Scientist: The binder covers a stretch of strands, with neighbouring loops, on a Clostridium YhcH/YjgK/YiaL family protein.

The target is: MIFGNIKSNENISSYPKAIQKAIQYLKENDLVNAVPGRYELDGDNMILQILDVETTERCNLRPEVHETYIDVQFLAKGKELIGCYPDMGDNEVDENLLETRDLIFYKNNENARETHLEMEEGSYAVFYPHDVHIPAIMKDESMVIRKIVIKVKVSTL

The starting 89-residue minibinder is: GIKPVSEFESAQEYFEAVAEAAENGADEEDVEEFAEDVKDHYGESYLLALLRYLLQNLGDDFADEYEAVFKKFVDEKSFKSVVDNYESQ

A model of the two together, with the target as the first chain:
């Protein structure tokens, strides 16, 4: 898991090249007013998703993981918390959608030490398949946020 | 019918009211009114968020005629993206 901000004095040269490309795209492109949708940046190797979503209470959200793709999640506008914890192999599956959506929902795990990433405009987080994440948790109040998810195919790392 | 979006304390409360109306069999004309009201009050971003919310929470109760209604009010690429990818982020 990586947590950063595109406005920081960060040096990303040690990150995998495909992850560097995703972060660089976010630095070079202002997507706050772009048309929401799915766009292919490099065929199915790198997919850009521009989303307008409502944040909500943690209790309304399920932990999730992906197997084929790494998430580079970026907050363009609004406020969001993203819960996360490492997958220790003790999660109970709530819904398995791997074949159709590259997605598993877990039930809440009472043993997990969930950290809440405080996302602000310009923040990004990179979630590998072993990084359980719970996006769209509200901070203080519910709102509609502009978020970007760049899906990076694991096989291209 | 439900009360106008301007009478709710938040967009979240409005989204919850729309979902309840749809579960209780709101017709196409009602859903069109709901979509127009949120778009006029909050804008297209909130309408797309409402569409995503309804798909996530209604399952089989999200009827095909609701889909046709939302298509009238949003960009086609945005609509397709939400319908194909509403489960996760």

Colleague: All structures and binding outcomes here are computed, not measured. Each round makes replacements in the incumbent, the best binder so far.

Scientist: Binder Gln12 hydrogen-bonds to target Ser142, and Ala49 meets target Val53 and Val144. Is Gln12Arg/Ala49Phe likely to hurt?

Colleague: Yes, predicted binding weakens. The pose changes: Arg12 has no steady partner, and Phe49 lies among target residues including Val35, Tyr39 and Ile50. The ring may be too bulky for the original site.

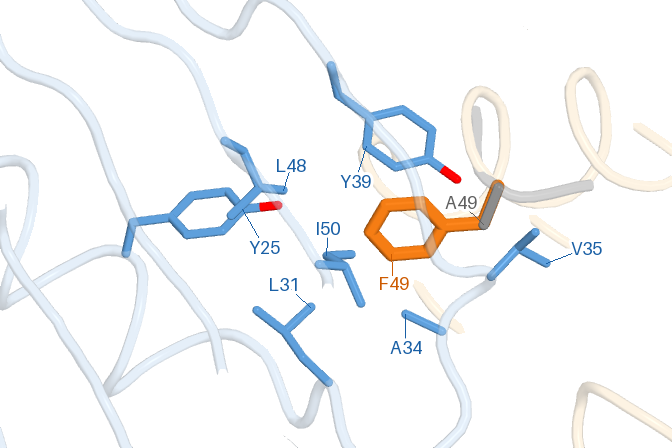
Ala49Phe near target Val35, Tyr39 and Ile50, with the old binder laid onto the new pose (old side chain gray, new orange, target blue). In every panel, a dashed line is a polar contact in that particular model; some don't hold up in repeat predictions, and the text doesn't count them.

Scientist: Ser78 hydrogen-bonds to target Pro36, and Asp84 grazes target Arg101. Does binding drop with Ser78Glu/Asp84Lys?

Colleague: Yes, sharply in the prediction, with no reliable pose. Glutamate may crowd the target loop, or lysine repel Arg101.

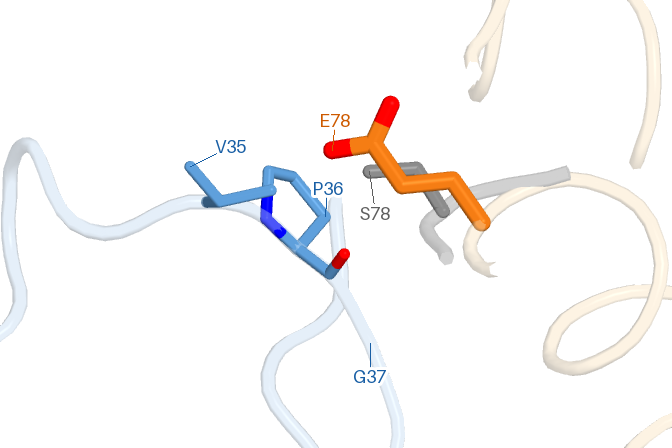
Ser78Glu laid onto the earlier pose, beside target Val35, Pro36 and Gly37.

Scientist: Phe15 rests against target Glu54, and Lys77 against target Gly37 and Tyr39. Is Phe15Leu/Lys77Glu stronger or weaker?

Colleague: Much weaker, as modelled. No convincing complex emerges, so either the lost ring or the reversed charge could be responsible.

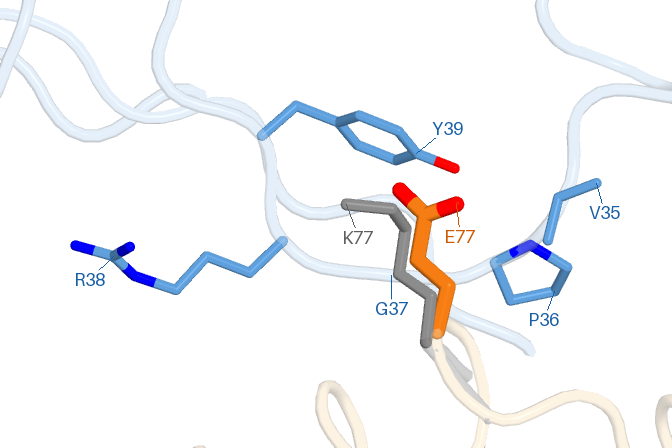
Lys77Glu laid onto the earlier pose, near target Gly37 and Tyr39.

Scientist: Gln12 touches target Glu54 and Ser142, and Leu48 target Pro36. Would Gln12His/Leu48Tyr help or hurt?

Colleague: It is predicted to help, and becomes the incumbent. His12 hydrogen-bonds to Glu54, while Tyr48 spans target Pro36 and Asp52. A donor for the carboxylate and a broad ring against proline plausibly outweigh losses elsewhere, including binder Ser45's bond to Asp52.

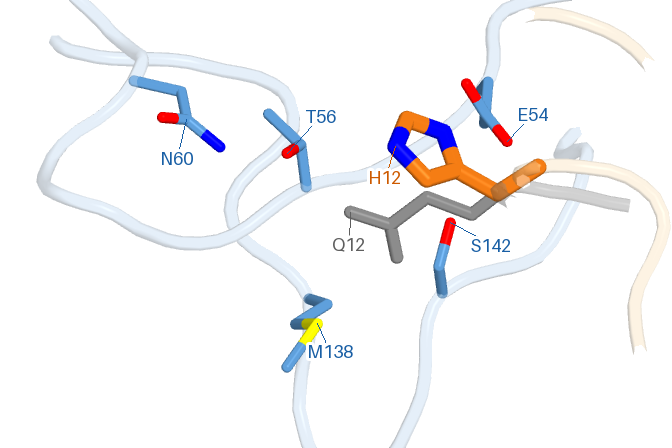
Gln12His with target Glu54 and Ser142.

Scientist: Phe15 still meets target Glu54, and Asp84's backbone now bonds to target Arg101. Is Phe15Gln/Asp84Glu less sticky?

Colleague: Yes, far less in the model. Gln15 hydrogen-bonds to Glu54, but Glu84 only brushes target Arg38 and Arg101. The new bond apparently cannot repay the lost ring and backbone bond.

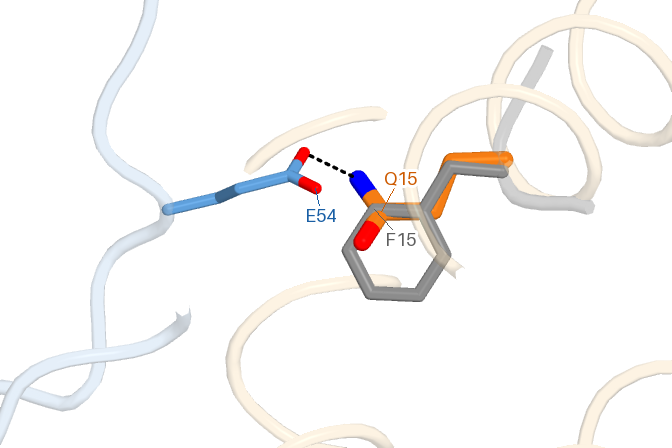
Phe15Gln with target Glu54.

Scientist: Tyr48 covers target Pro36 and Asp52, and Ser78 bonds to Pro36's backbone. Should I expect Tyr48Ser/Ser78Ala to boost binding?

Colleague: No, expect a steep decline. Ala78 manages a backbone bond to Pro36, but Ser48 scarcely reaches either partner. The missing ring is a plausible cause, though the hydroxyl at 78 goes too.

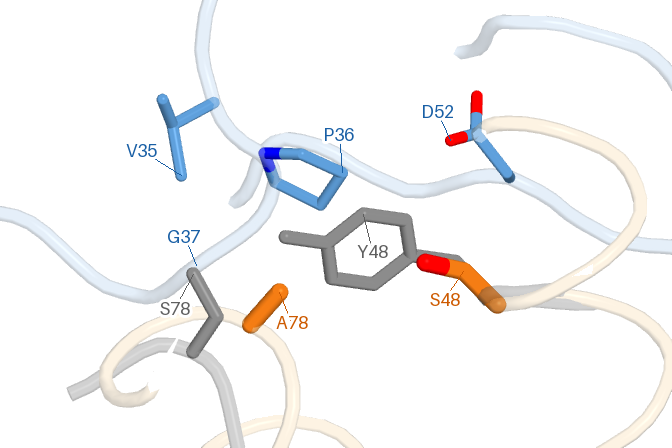
Tyr48Ser/Ser78Ala with target Pro36 and Asp52.

Scientist: Asp84 bonds to target Arg101, and Ser88 touches target Leu103. Would Asp84Gln/Ser88Trp do harm?

Colleague: Yes, considerable predicted harm. Trp88 lies instead against target Ile47 and Gln49, Gln84 skims target Arg38, and binder Glu87 loses target Phe105. The large indole may displace the tail.

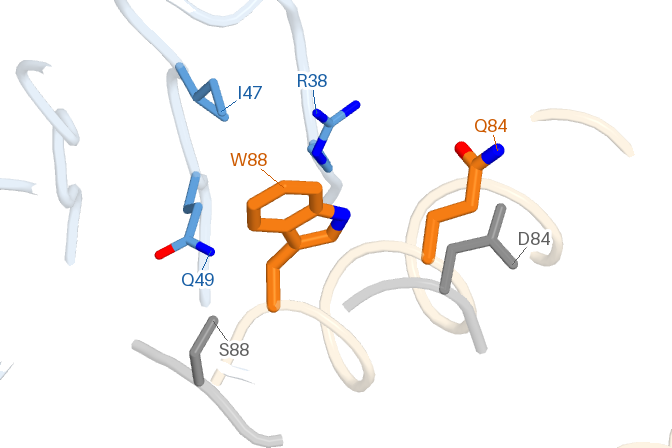
Asp84Gln/Ser88Trp near target Arg38, Ile47 and Gln49, with the old binder laid onto the new pose.

Scientist: Tyr46 sits against target Val144, and Ser81 against target Gly37. Does binding fall with Tyr46Ile/Ser81Thr?

Colleague: Yes, the prediction falls heavily, leaving no trustworthy pose. Both newcomers branch near the backbone, which may suit these helical contacts poorly.

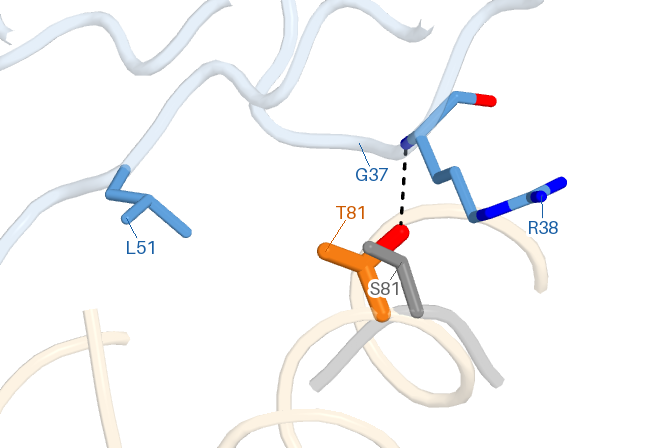
Ser81Thr with target Gly37, Arg38 and Leu51.

Scientist: Ala11 has no steady partner, and Ser45 touches target Asp52. How does Ala11Glu/Ser45Val compare with the incumbent?

Colleague: Its predicted binding is much weaker. Glu11 approaches target Glu54, probably causing repulsion. Val45 still meets Asp52, but offers the carboxylate nothing polar.

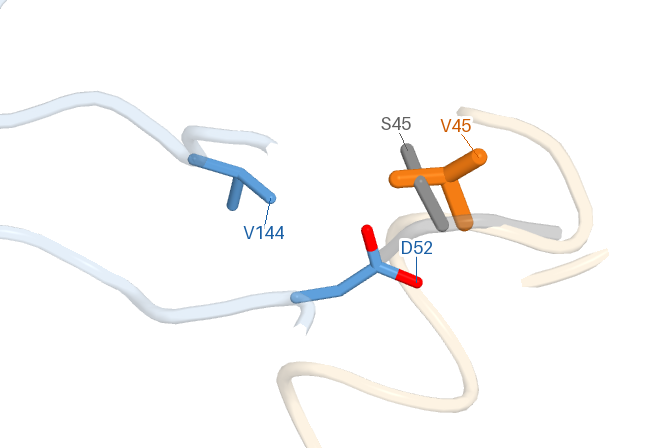
Ser45Val with target Asp52 and Val144.

Scientist: Asp75 grazes target Val35, and Ser78 bonds to target Pro36. Does Asp75Phe/Ser78Lys help or hurt?

Colleague: It hurts badly, by the prediction. Phe75 finds no lasting partner, and Lys78 trades the bond for contact with target Val35 and Tyr39. The tail also loses contacts with target Arg101 and Phe105, suggesting the disturbance spreads.

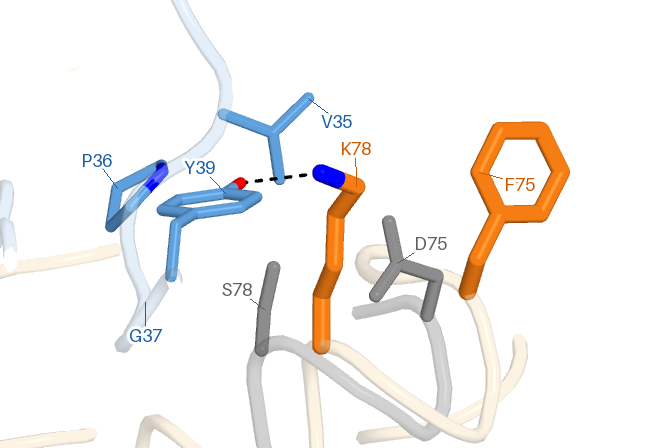
Asp75Phe/Ser78Lys with target Val35, Pro36 and Tyr39.

Scientist: Besides Ser78 at target Pro36, there is Gln89, touching target Val53 and Pro135 and bonding through its backbone to target Gln73. Does Ser78Met/Gln89Tyr lose stickiness?

Colleague: Yes, it is modelled as less sticky. Tyr89 adds target Leu51 and Ala136, and its backbone bonds switch to target Glu64 and His66. Met78 touches Pro36 without bonding, and binder Asp84 loses its bond to Arg101. Wider contact may not offset those losses.

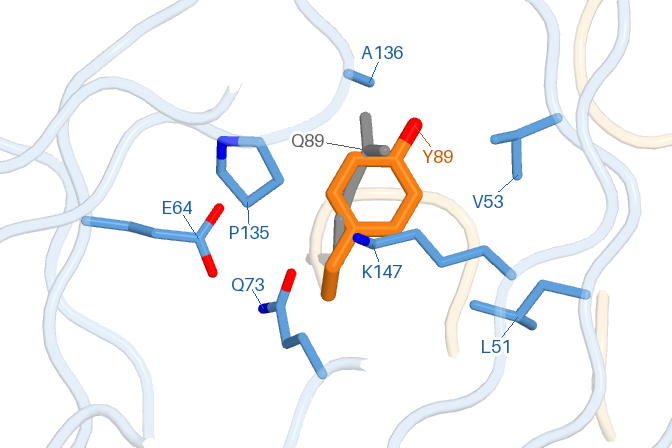
Gln89Tyr with target Leu51, Val53, Pro135 and Lys147.

Scientist: Tyr48 lies across target Pro36 and Asp52, while binder Tyr53 just reaches target Glu54. Should Tyr48Arg/Tyr53Arg give a boost?

Colleague: No, expect a large decline, with no dependable pose. Despite the nearby acids, positive charge seems a poor substitute for these rings.

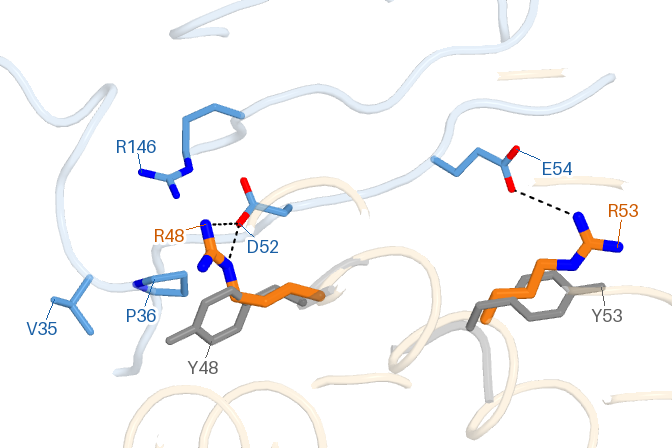
Tyr48Arg/Tyr53Arg with target Pro36, Asp52 and Glu54.

Scientist: Phe15 contacts target Glu54, and Gln89 target Val53 and Pro135. Is Phe15Gly/Gln89Asn likely to hurt?

Colleague: Yes, severely, and the model cannot place the binder with confidence. Glycine removes the ring and may loosen the first helix, while asparagine shortens the tail's reach.

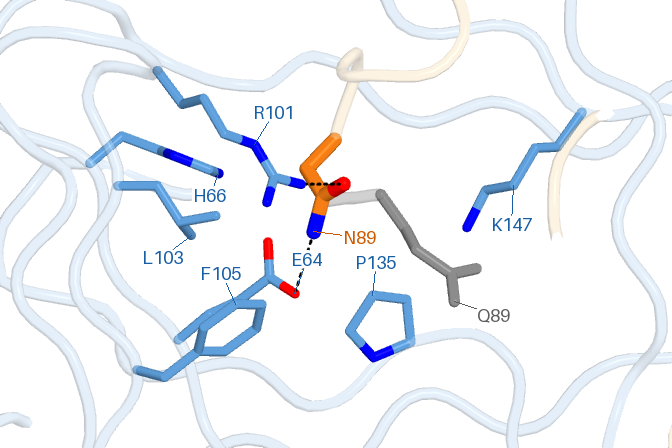
Gln89Asn with target Pro135 and Lys147.

Scientist: Ala49 touches target Asp52 and Val144. Glu87 meets target Phe105 and forms a salt bridge with target Arg101. Does binding drop with Ala49Gly/Glu87Ile?

Colleague: No, predicted binding climbs, making this the incumbent. Ile87 lies against Arg101 and Phe105, where a nonpolar side chain may be worth more than the salt bridge. Gly49 makes only faint contact, and binder Tyr46 gains a bond to Val144's backbone, perhaps because the helix can settle closer. Neither replacement can be credited alone.

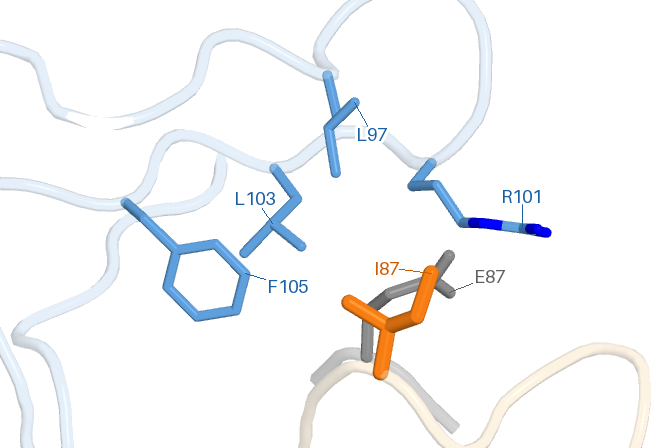
Glu87Ile with target Leu97, Arg101, Leu103 and Phe105.

Scientist: Neither Glu16 nor Leu47 steadily touches the target. Is Glu16Asn/Leu47Val stronger or weaker?

Colleague: Weaker, as computed. Neither new residue engages the target, and binder His12 and Tyr53 even gain contacts, so the interface doesn't explain it.

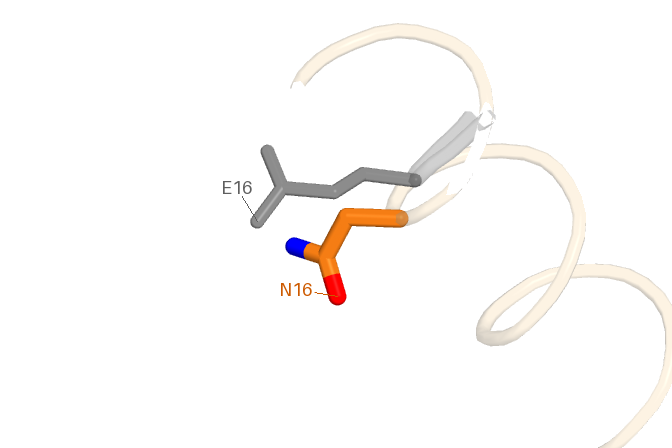
Glu16Asn, with no target residue close enough to draw.

Scientist: Glu7 and Ala11 also lack steady partners. Would Glu7Gly/Ala11Ile help or hurt?

Colleague: It is predicted to hurt greatly, and the pose becomes uncertain. Contacts offer no explanation, though the binder's own fold might suffer.

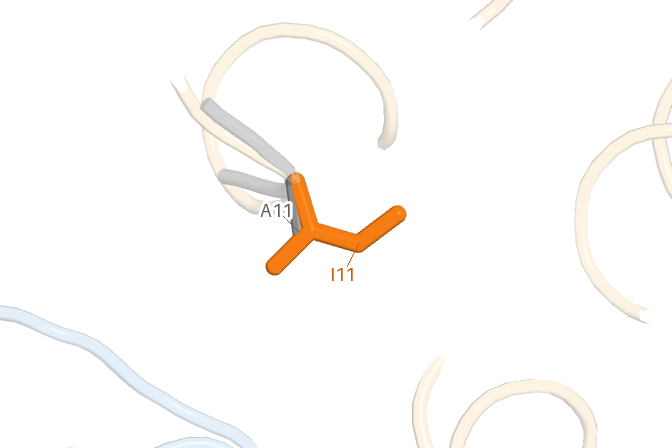
Ala11Ile laid onto the earlier pose, with no target residue close enough to draw.

Scientist: Ser81 touches target Gly37 and bonds to target Arg38's backbone, while Val82 has no steady partner. Is Ser81Gly/Val82Ile less sticky?

Colleague: Yes, much less in the prediction, with no credible pose. Glycine lacks the hydroxyl and may weaken the helix. Threonine kept a hydroxyl earlier and also fared poorly, so size may matter too, though both came with another replacement.

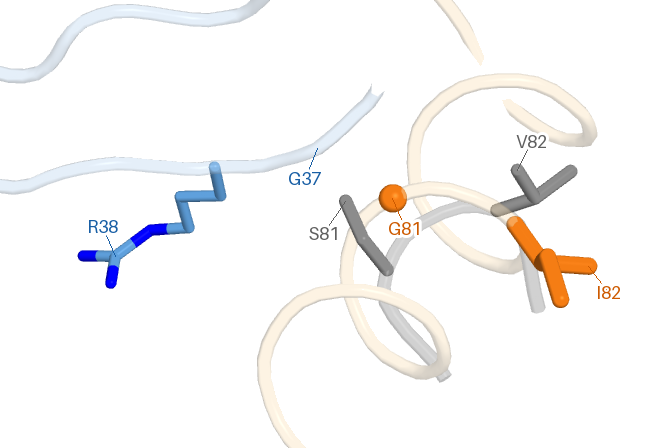
Ser81Gly/Val82Ile with target Gly37 and Arg38.

Scientist: Which design is best overall?

Colleague: The one carrying Gln12His/Leu48Tyr/Ala49Gly/Glu87Ile, which has a confidently modelled interface and is predicted to bind far better than the start.

Its sequence is: GIKPVSEFESAHEYFEAVAEAAENGADEEDVEEFAEDVKDHYGESYLYGLLRYLLQNLGDDFADEYEAVFKKFVDEKSFKSVVDNYISQ

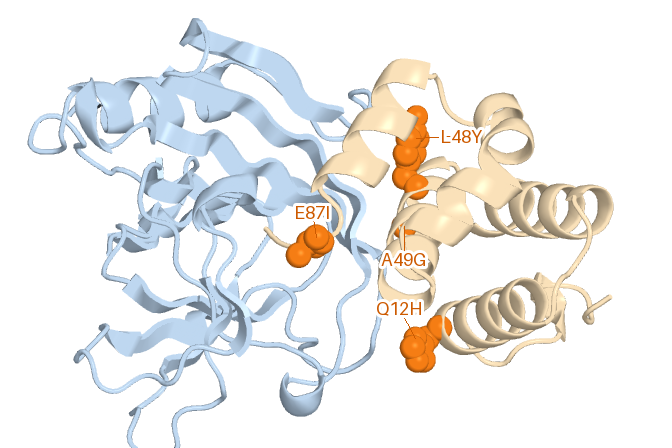
The final complex, target pale blue and binder pale orange, with side chains that differ from the start as orange spheres.

Scientist: What does this target want from a binder?

Colleague: Replacements came in pairs, so individual preferences are inferred. The predictions favor a hydrogen-bonding histidine at binder position 12 and phenylalanine at 15, both against target Glu54. They favor tyrosines at 46 and 48, covering target Val144, Pro36 and Asp52, with very little bulk at 49. Serines at 78 and 81 suit the target backbone at Pro36 and Arg38.

Toward the tail, they favor Asp84 at target Arg101, nonpolar Ile87 against target Arg101 and Phe105, a small Ser88 beside target Leu103, and Gln89 reaching target Val53, Pro135 and Lys147. They disfavor removing the interface rings, enlarging 49, 78 or 88, and adding negative charge near target Glu54. Even positions with no target contact cannot be assumed free to change.